# Mutations in a nanobody against a DUF3194 domain-containing protein

Target, DUF3194 domain-containing protein: MAELHQATVEWSGDRTLATVFLAAASRPNCSAQITESGEQAHLTVVVEHESLQELRDIVDRLLVAFADIEGE

Starting nanobody, numbered sequentially along the chain: EVQLVESGGGLVKPGGSLRLSCAASGFTIDDYATAWFRQAPGKEREFVSAINEDGEDVYARSVKGRFTISRDNAKNSLYLQMNSLRAEDTAVYYCAAIYTDYYGGEPYVVLYWGQGTLVTVSS

The two are predicted to dock like this:
Amino acid sequence: MAELHQATVEWSGDRTLATVFLAAASRPNCSAQITESGEQAHLTVVVEHESLQELRDIVDRLLVAFADIEGE
Amino acid sequence: EVQLVESGGGLVKPGGSLRLSCAASGFTIDDYATAWFRQAPGKEREFVSAINEDGEDVYARSVKGRFTISRDNAKNSLYLQMNSLRAEDTAVYYCAAIYTDYYGGEPYVVLYWGQGTLVTVSS
């Protein structure tokens, strides 16, 4: 039987930035949702893959992308 | 129908400049957050810059200080001024319109993408 591995990436902060992160997470194997409260938002990205190594690689690339957007 | 059409890409030497344009139709450009993304061959699409409805802009670290996002409401267009271009800026550049809407009480992002314009930075 094929196993499906799952990881969840969460981020909270500025609503505008969360929307940009959601757009950046628009990629294969990723499902993203935002919950907003005023000028703050909570982003949840669920990543799934049959290979645990590929799952880790996808999550790592996602976190790098977020850091690049968030960086000064 | 919402459409975004990019133009202005081309071949440029390192250190050069290009100005990309994105003509919008089917919506008013300053009613939405809008953005530029790019994709180099064999790489994932990455964020370049965005501007929200209030005119606040955000830049990826790799382009900050070199690229400037702007818009012209009279022409219903989004622009990206690219200065001090480097080989690593070579990519297809995409224009996007971004908004968060609520359908059935749940938030979702609606993305509209252009077809892309190629920028090649080479000696």

All structures and effects on binding are computed predictions rather than measurements.

## 1. G105S+E106I+P107L

G105S+E106I+P107L, in the binder's CDR3, strengthens the modelled interaction and becomes the baseline. P107 only grazes target I34, whereas L107 packs against target R15 and I34 and forms a backbone hydrogen bond with I34. The other mutated positions gain contact: S105 bonds backbone to backbone with target E36, and I106 brushes target Q33 to T35. Leucine has the backbone NH that proline lacks, which may help the loop pair with this target strand, although no mutation is tested alone.

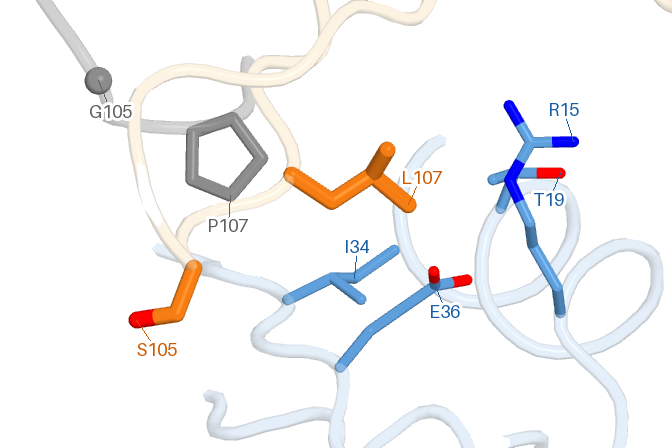
P107L and G105S near target R15, I34 and E36, with old side chains gray, new ones orange and target residues blue. Only one of the repeated predictions is pictured each time, with dashes for its possible hydrogen bonds; only those that persist from model to model count as bonds in the text.

## 2. V58I+L107I+L111H

With V58I+L107I+L111H, the modelled interaction gets much weaker. In the baseline, binder V58 grazes target I69, L107 lies against target R15 and I34, and L111 rests on target A23. The variant has no reliable pose. Branching near the paired backbone, or a polar histidine on a nonpolar patch, could be responsible.

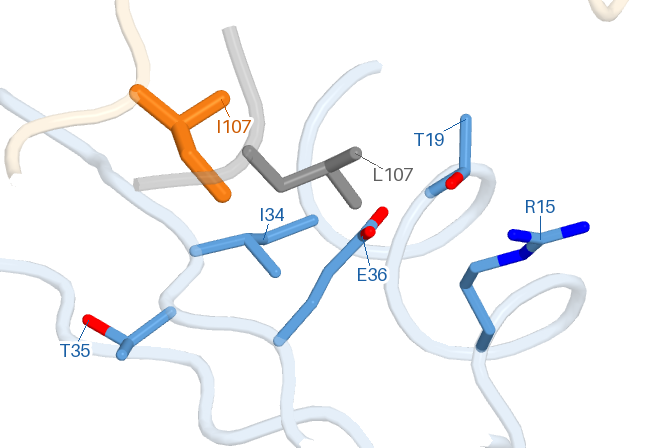
L107I beside target R15, T19 and I34.

## 3. V58G+I98L+S105R

V58G+I98L+S105R greatly weakens the modelled interaction, and the binder cannot be placed with confidence. Baseline V58 lightly touches target I69, and I98 does the same at target T19 and A23. S105 binds target E36 through its backbone, which arginine could also do, so the old contacts single out no cause.

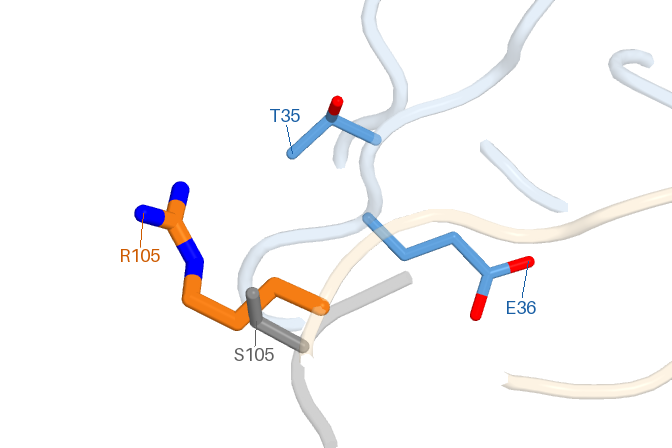
S105R beside target T35 and E36.

## 4. D57T+L111G

D57T+L111G gives a weaker modelled interaction, and the pose is uncertain. Binder D57 has no persistent contact in the baseline, while L111 covers target A23. Glycine removes that hydrophobic side chain and loosens the backbone, making it the likelier cause, though D57T may contribute.

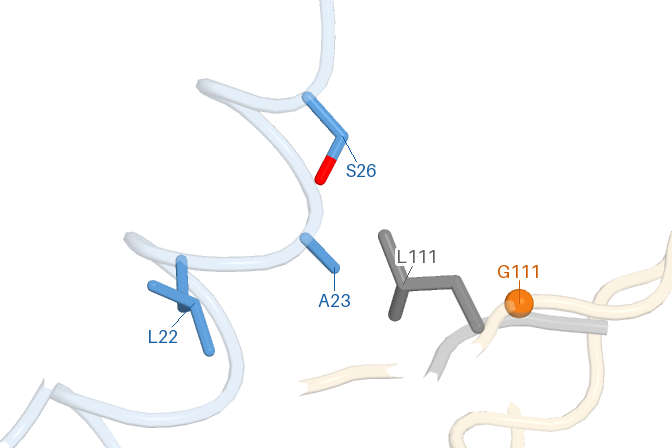
L111G beside target L22, A23 and S26.

## 5. L107F+L111V

After L107F+L111V, the modelled interaction is far weaker. No dependable pose emerges, although both side chains stay hydrophobic. Shape may therefore matter: phenylalanine could crowd the leucine's site at target R15 and I34, and the shorter valine could fall short of target A23.

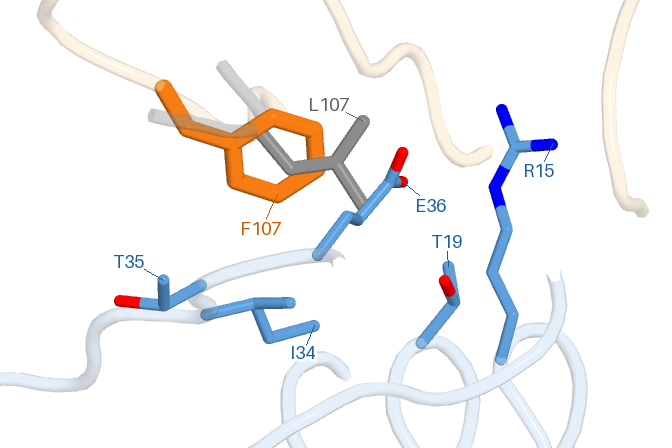
L107F near target R15, T19 and I34.

## 6. Y59E+L107Q

Y59E+L107Q weakens the modelled interaction sharply and leaves the binding geometry unresolved. Baseline Y59 skims target D68 and I69, so glutamate there might be repelled by the aspartate. Glutamine at binder position 107 puts a polar amide where leucine meets the nonpolar target I34.

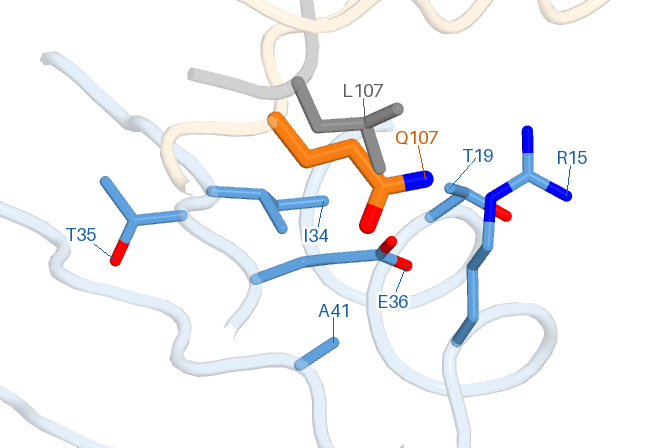
L107Q, with the variant overlaid on the baseline pose, near target R15, T19 and I34.

## 7. Y102R+L107I+L111G

For Y102R+L107I+L111G, the modelled interaction is much weaker, with no trustworthy pose. Baseline Y102 packs against target E36 and hydrogen-bonds to it. Arginine could complement that charge, but any benefit may be outweighed by altering the leucines that contact target I34 and A23.

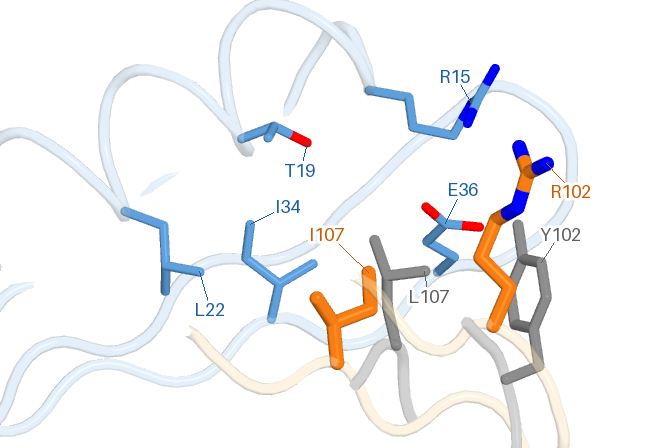
L107I and Y102R near target R15, I34 and E36.

## 8. Y102W+I106Y+L111G

Y102W+I106Y+L111G causes a large weakening of the modelled interaction. Larger aromatics replace the binder residues at target E36 and along target Q33 to T35, and the side chain covering target A23 disappears. The placement is too uncertain to distinguish added bulk from lost packing.

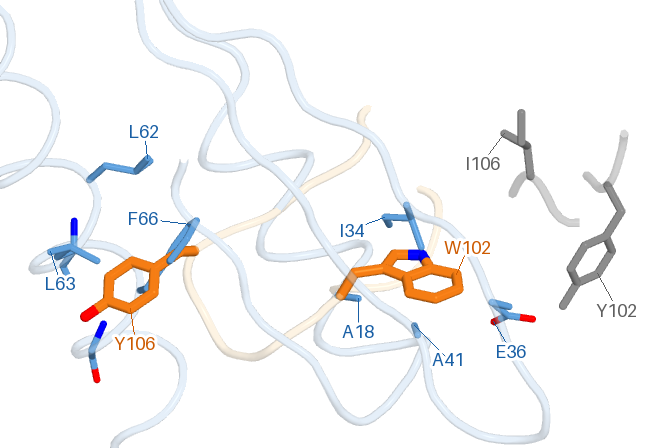
I106Y and Y102W, with the variant overlaid on the baseline pose, shown with target residues including I34, E36, L63 and F66.

## 9. Y102R+L111G

Y102R+L111G makes the modelled interaction far weaker, and no pose is well supported. The binder gives up the tyrosine on target E36 and the leucine on target A23. The loss exceeds that of D57T+L111G, suggesting a separate cost for arginine, perhaps through repulsion by nearby target R15.

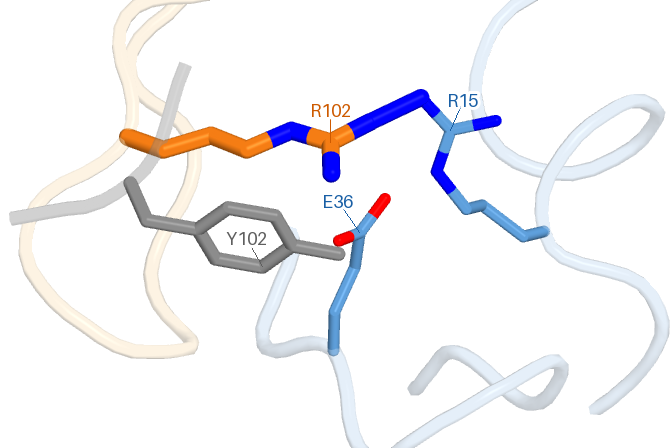
Y102R with target R15 and E36.

## 10. A33T+V58I

With A33T+V58I, the modelled interaction gets much stronger, and the variant becomes the baseline. In CDR2, V58 only grazes target I69, whereas the larger I58 packs against target L17. In CDR1, T33 gains a light touch on target T16 and T19. Fuller coverage of this target helix plausibly explains the gain, though neither mutation is isolated. The result also suggests that variant 2 suffers from its leucine replacements more than from V58I.

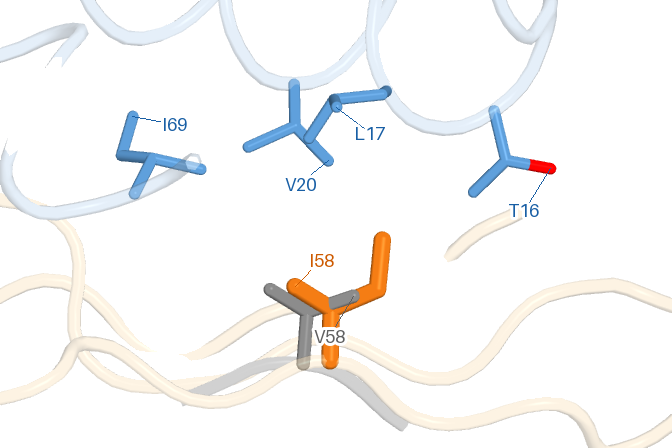
V58I among target T16, L17, V20 and I69.

## 11. D30S+Y103S

D30S+Y103S leaves the modelled interaction essentially unchanged and is not carried forward. Neither position holds a stable target contact before or after mutation, which fits their tolerance of serine. Binder R61 gains packing against target D68 without evident benefit.

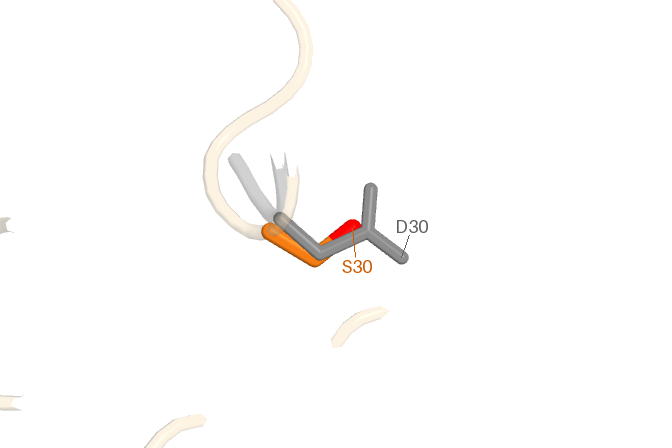
D30S, with no target residue near enough to be drawn.

## 12. S105H+V109W

S105H+V109W weakens the modelled interaction. H105 retains the backbone bond to target E36, while W109 stays on target L22 and adds a hydrogen bond to the backbone of target A32. Binder I98 also gains packing on target A23. However, binder Y102 loses its baseline hydrogen bond to target R15, and binder L111 no longer packs against target L22. The larger side chains may unsettle their neighbours.

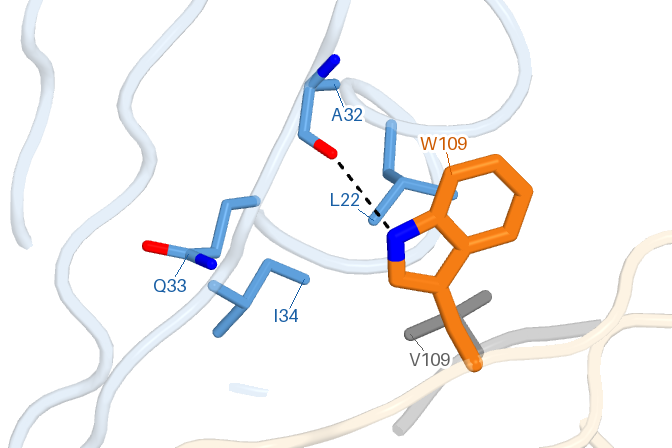
V109W near target L22, A32 and I34.

## 13. I98F+L107R

I98F+L107R yields a far weaker modelled interaction. F98 extends its packing from target T19 to A23. R107 keeps the contacts with target I34, forms a salt bridge with target E36, and hydrogen-bonds to target T19 and the R15 backbone, but it also approaches the positive charge of target R15.

Elsewhere, binder T33 settles against target T19, while binder E44, T100 and L111 lose their respective interactions with target R27, R15 and L22. Charge repulsion and disturbed packing probably outweigh the new contacts.

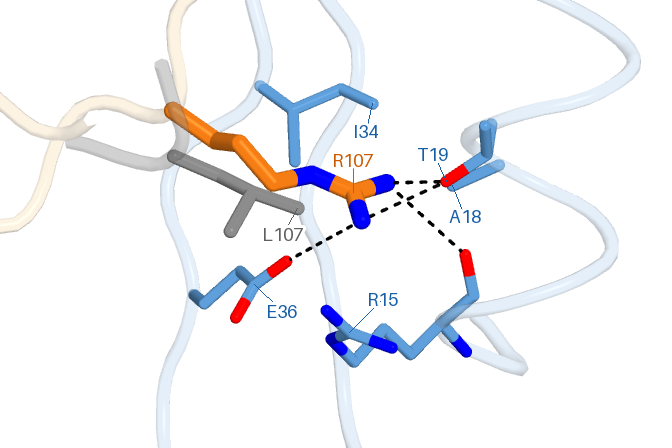
L107R among target R15, T19, I34 and E36.

## 14. E53Y+S105R+L107F

Under E53Y+S105R+L107F, the modelled interaction becomes much weaker, and the pose is unreliable. The binder loses an acidic residue that brushes target R15, gains a positive charge beside target E36, and places a ring where leucine meets target I34. S105R and L107F each appear in an earlier large loss, but never alone.

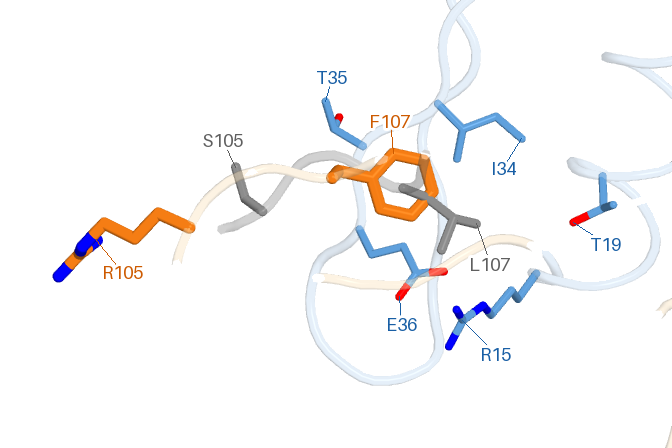
L107F and S105R near target R15, I34 and E36.

## 15. I98V+S105W

I98V+S105W results in a weaker modelled interaction. Shortening binder I98 reduces its packing on target T19 to a glancing contact. W105 preserves the backbone bond to target E36 but adds nothing through its ring, and binder Y102 loses its hydrogen bond to target R15. Either loss could contribute.

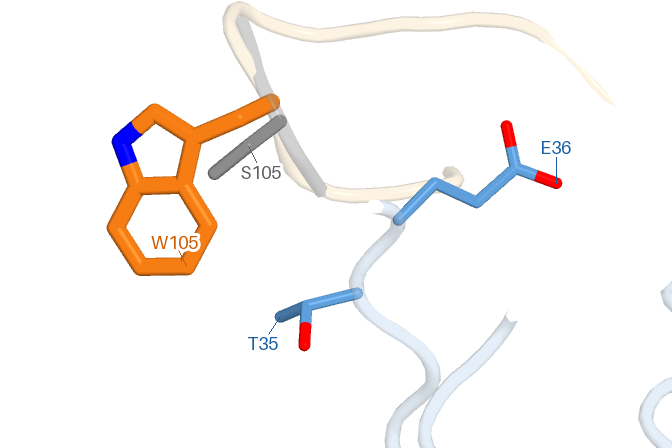
S105W beside target T35 and E36.

## 16. Y102N+I106E

Y102N+I106E makes the modelled interaction stronger and is carried forward. N102 keeps a hydrogen bond to target E36, giving up tyrosine's packing there and its bond to target R15. Where I106 only brushes the strand, E106 packs against target Q33 and hydrogen-bonds to it. Binder R61 also gains packing on target D68.

E106 restores the starting residue, which originally has no lasting contact. Glutamate may become useful once the loop pairs with the target strand, although its effect is not separated from that of Y102N.

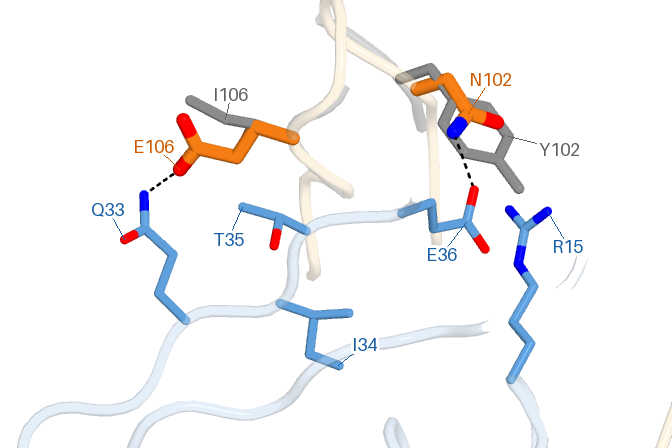
Y102N and I106E with target R15, Q33 and E36.

## Final design and what the target favors

Variant 16 is the best design overall. It differs from the start by A33T+V58I+Y102N+G105S+P107L, with a much stronger modelled interaction and a confidently predicted interface.

Final sequence: EVQLVESGGGLVKPGGSLRLSCAASGFTIDDYTTAWFRQAPGKEREFVSAINEDGEDIYARSVKGRFTISRDNAKNSLYLQMNSLRAEDTAVYYCAAIYTDNYGSELYVVLYWGQGTLVTVSS

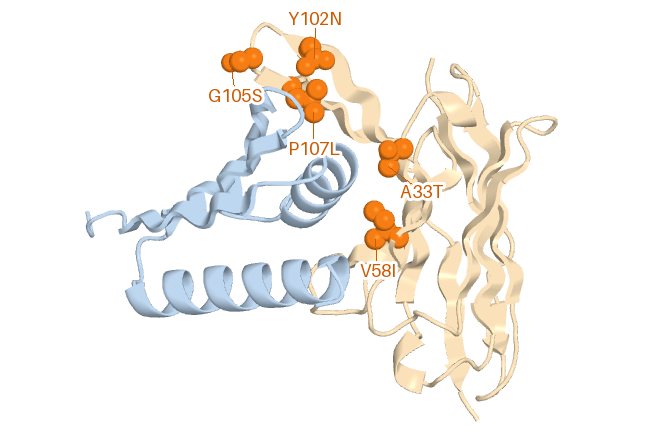
The final complex, with the target pale blue, the binder pale orange and side chains that differ from the start as orange spheres.

The predictions favor hydrophobic coverage of the target's helices. The binder's framework aromatics provide part of it, F37 on target A23 and A24 and F47 on target V20 and I69. Medium-sized aliphatic residues extend it: I58 on target L17, I98 on target T19, V109 on target L22, and L111 on target L22 and A23. Around this patch, binder N52, T100 and R61 hydrogen-bond to target T16, R15 and A67/D68, respectively.

Along the target strand, the predictions favor backbone pairing of binder S105 and L107 with target E36 and I34. The preferred side chains are a small one at 105, leucine at 107, and hydrogen-bonding groups at 102 and 106 for target E36 and Q33.

They disfavor variants that replace binder L107 or L111, alter I98, add bulk at 105 or 109, or bring arginine near target R15. Because the mutations always come in combination, these preferences for individual positions remain inferences.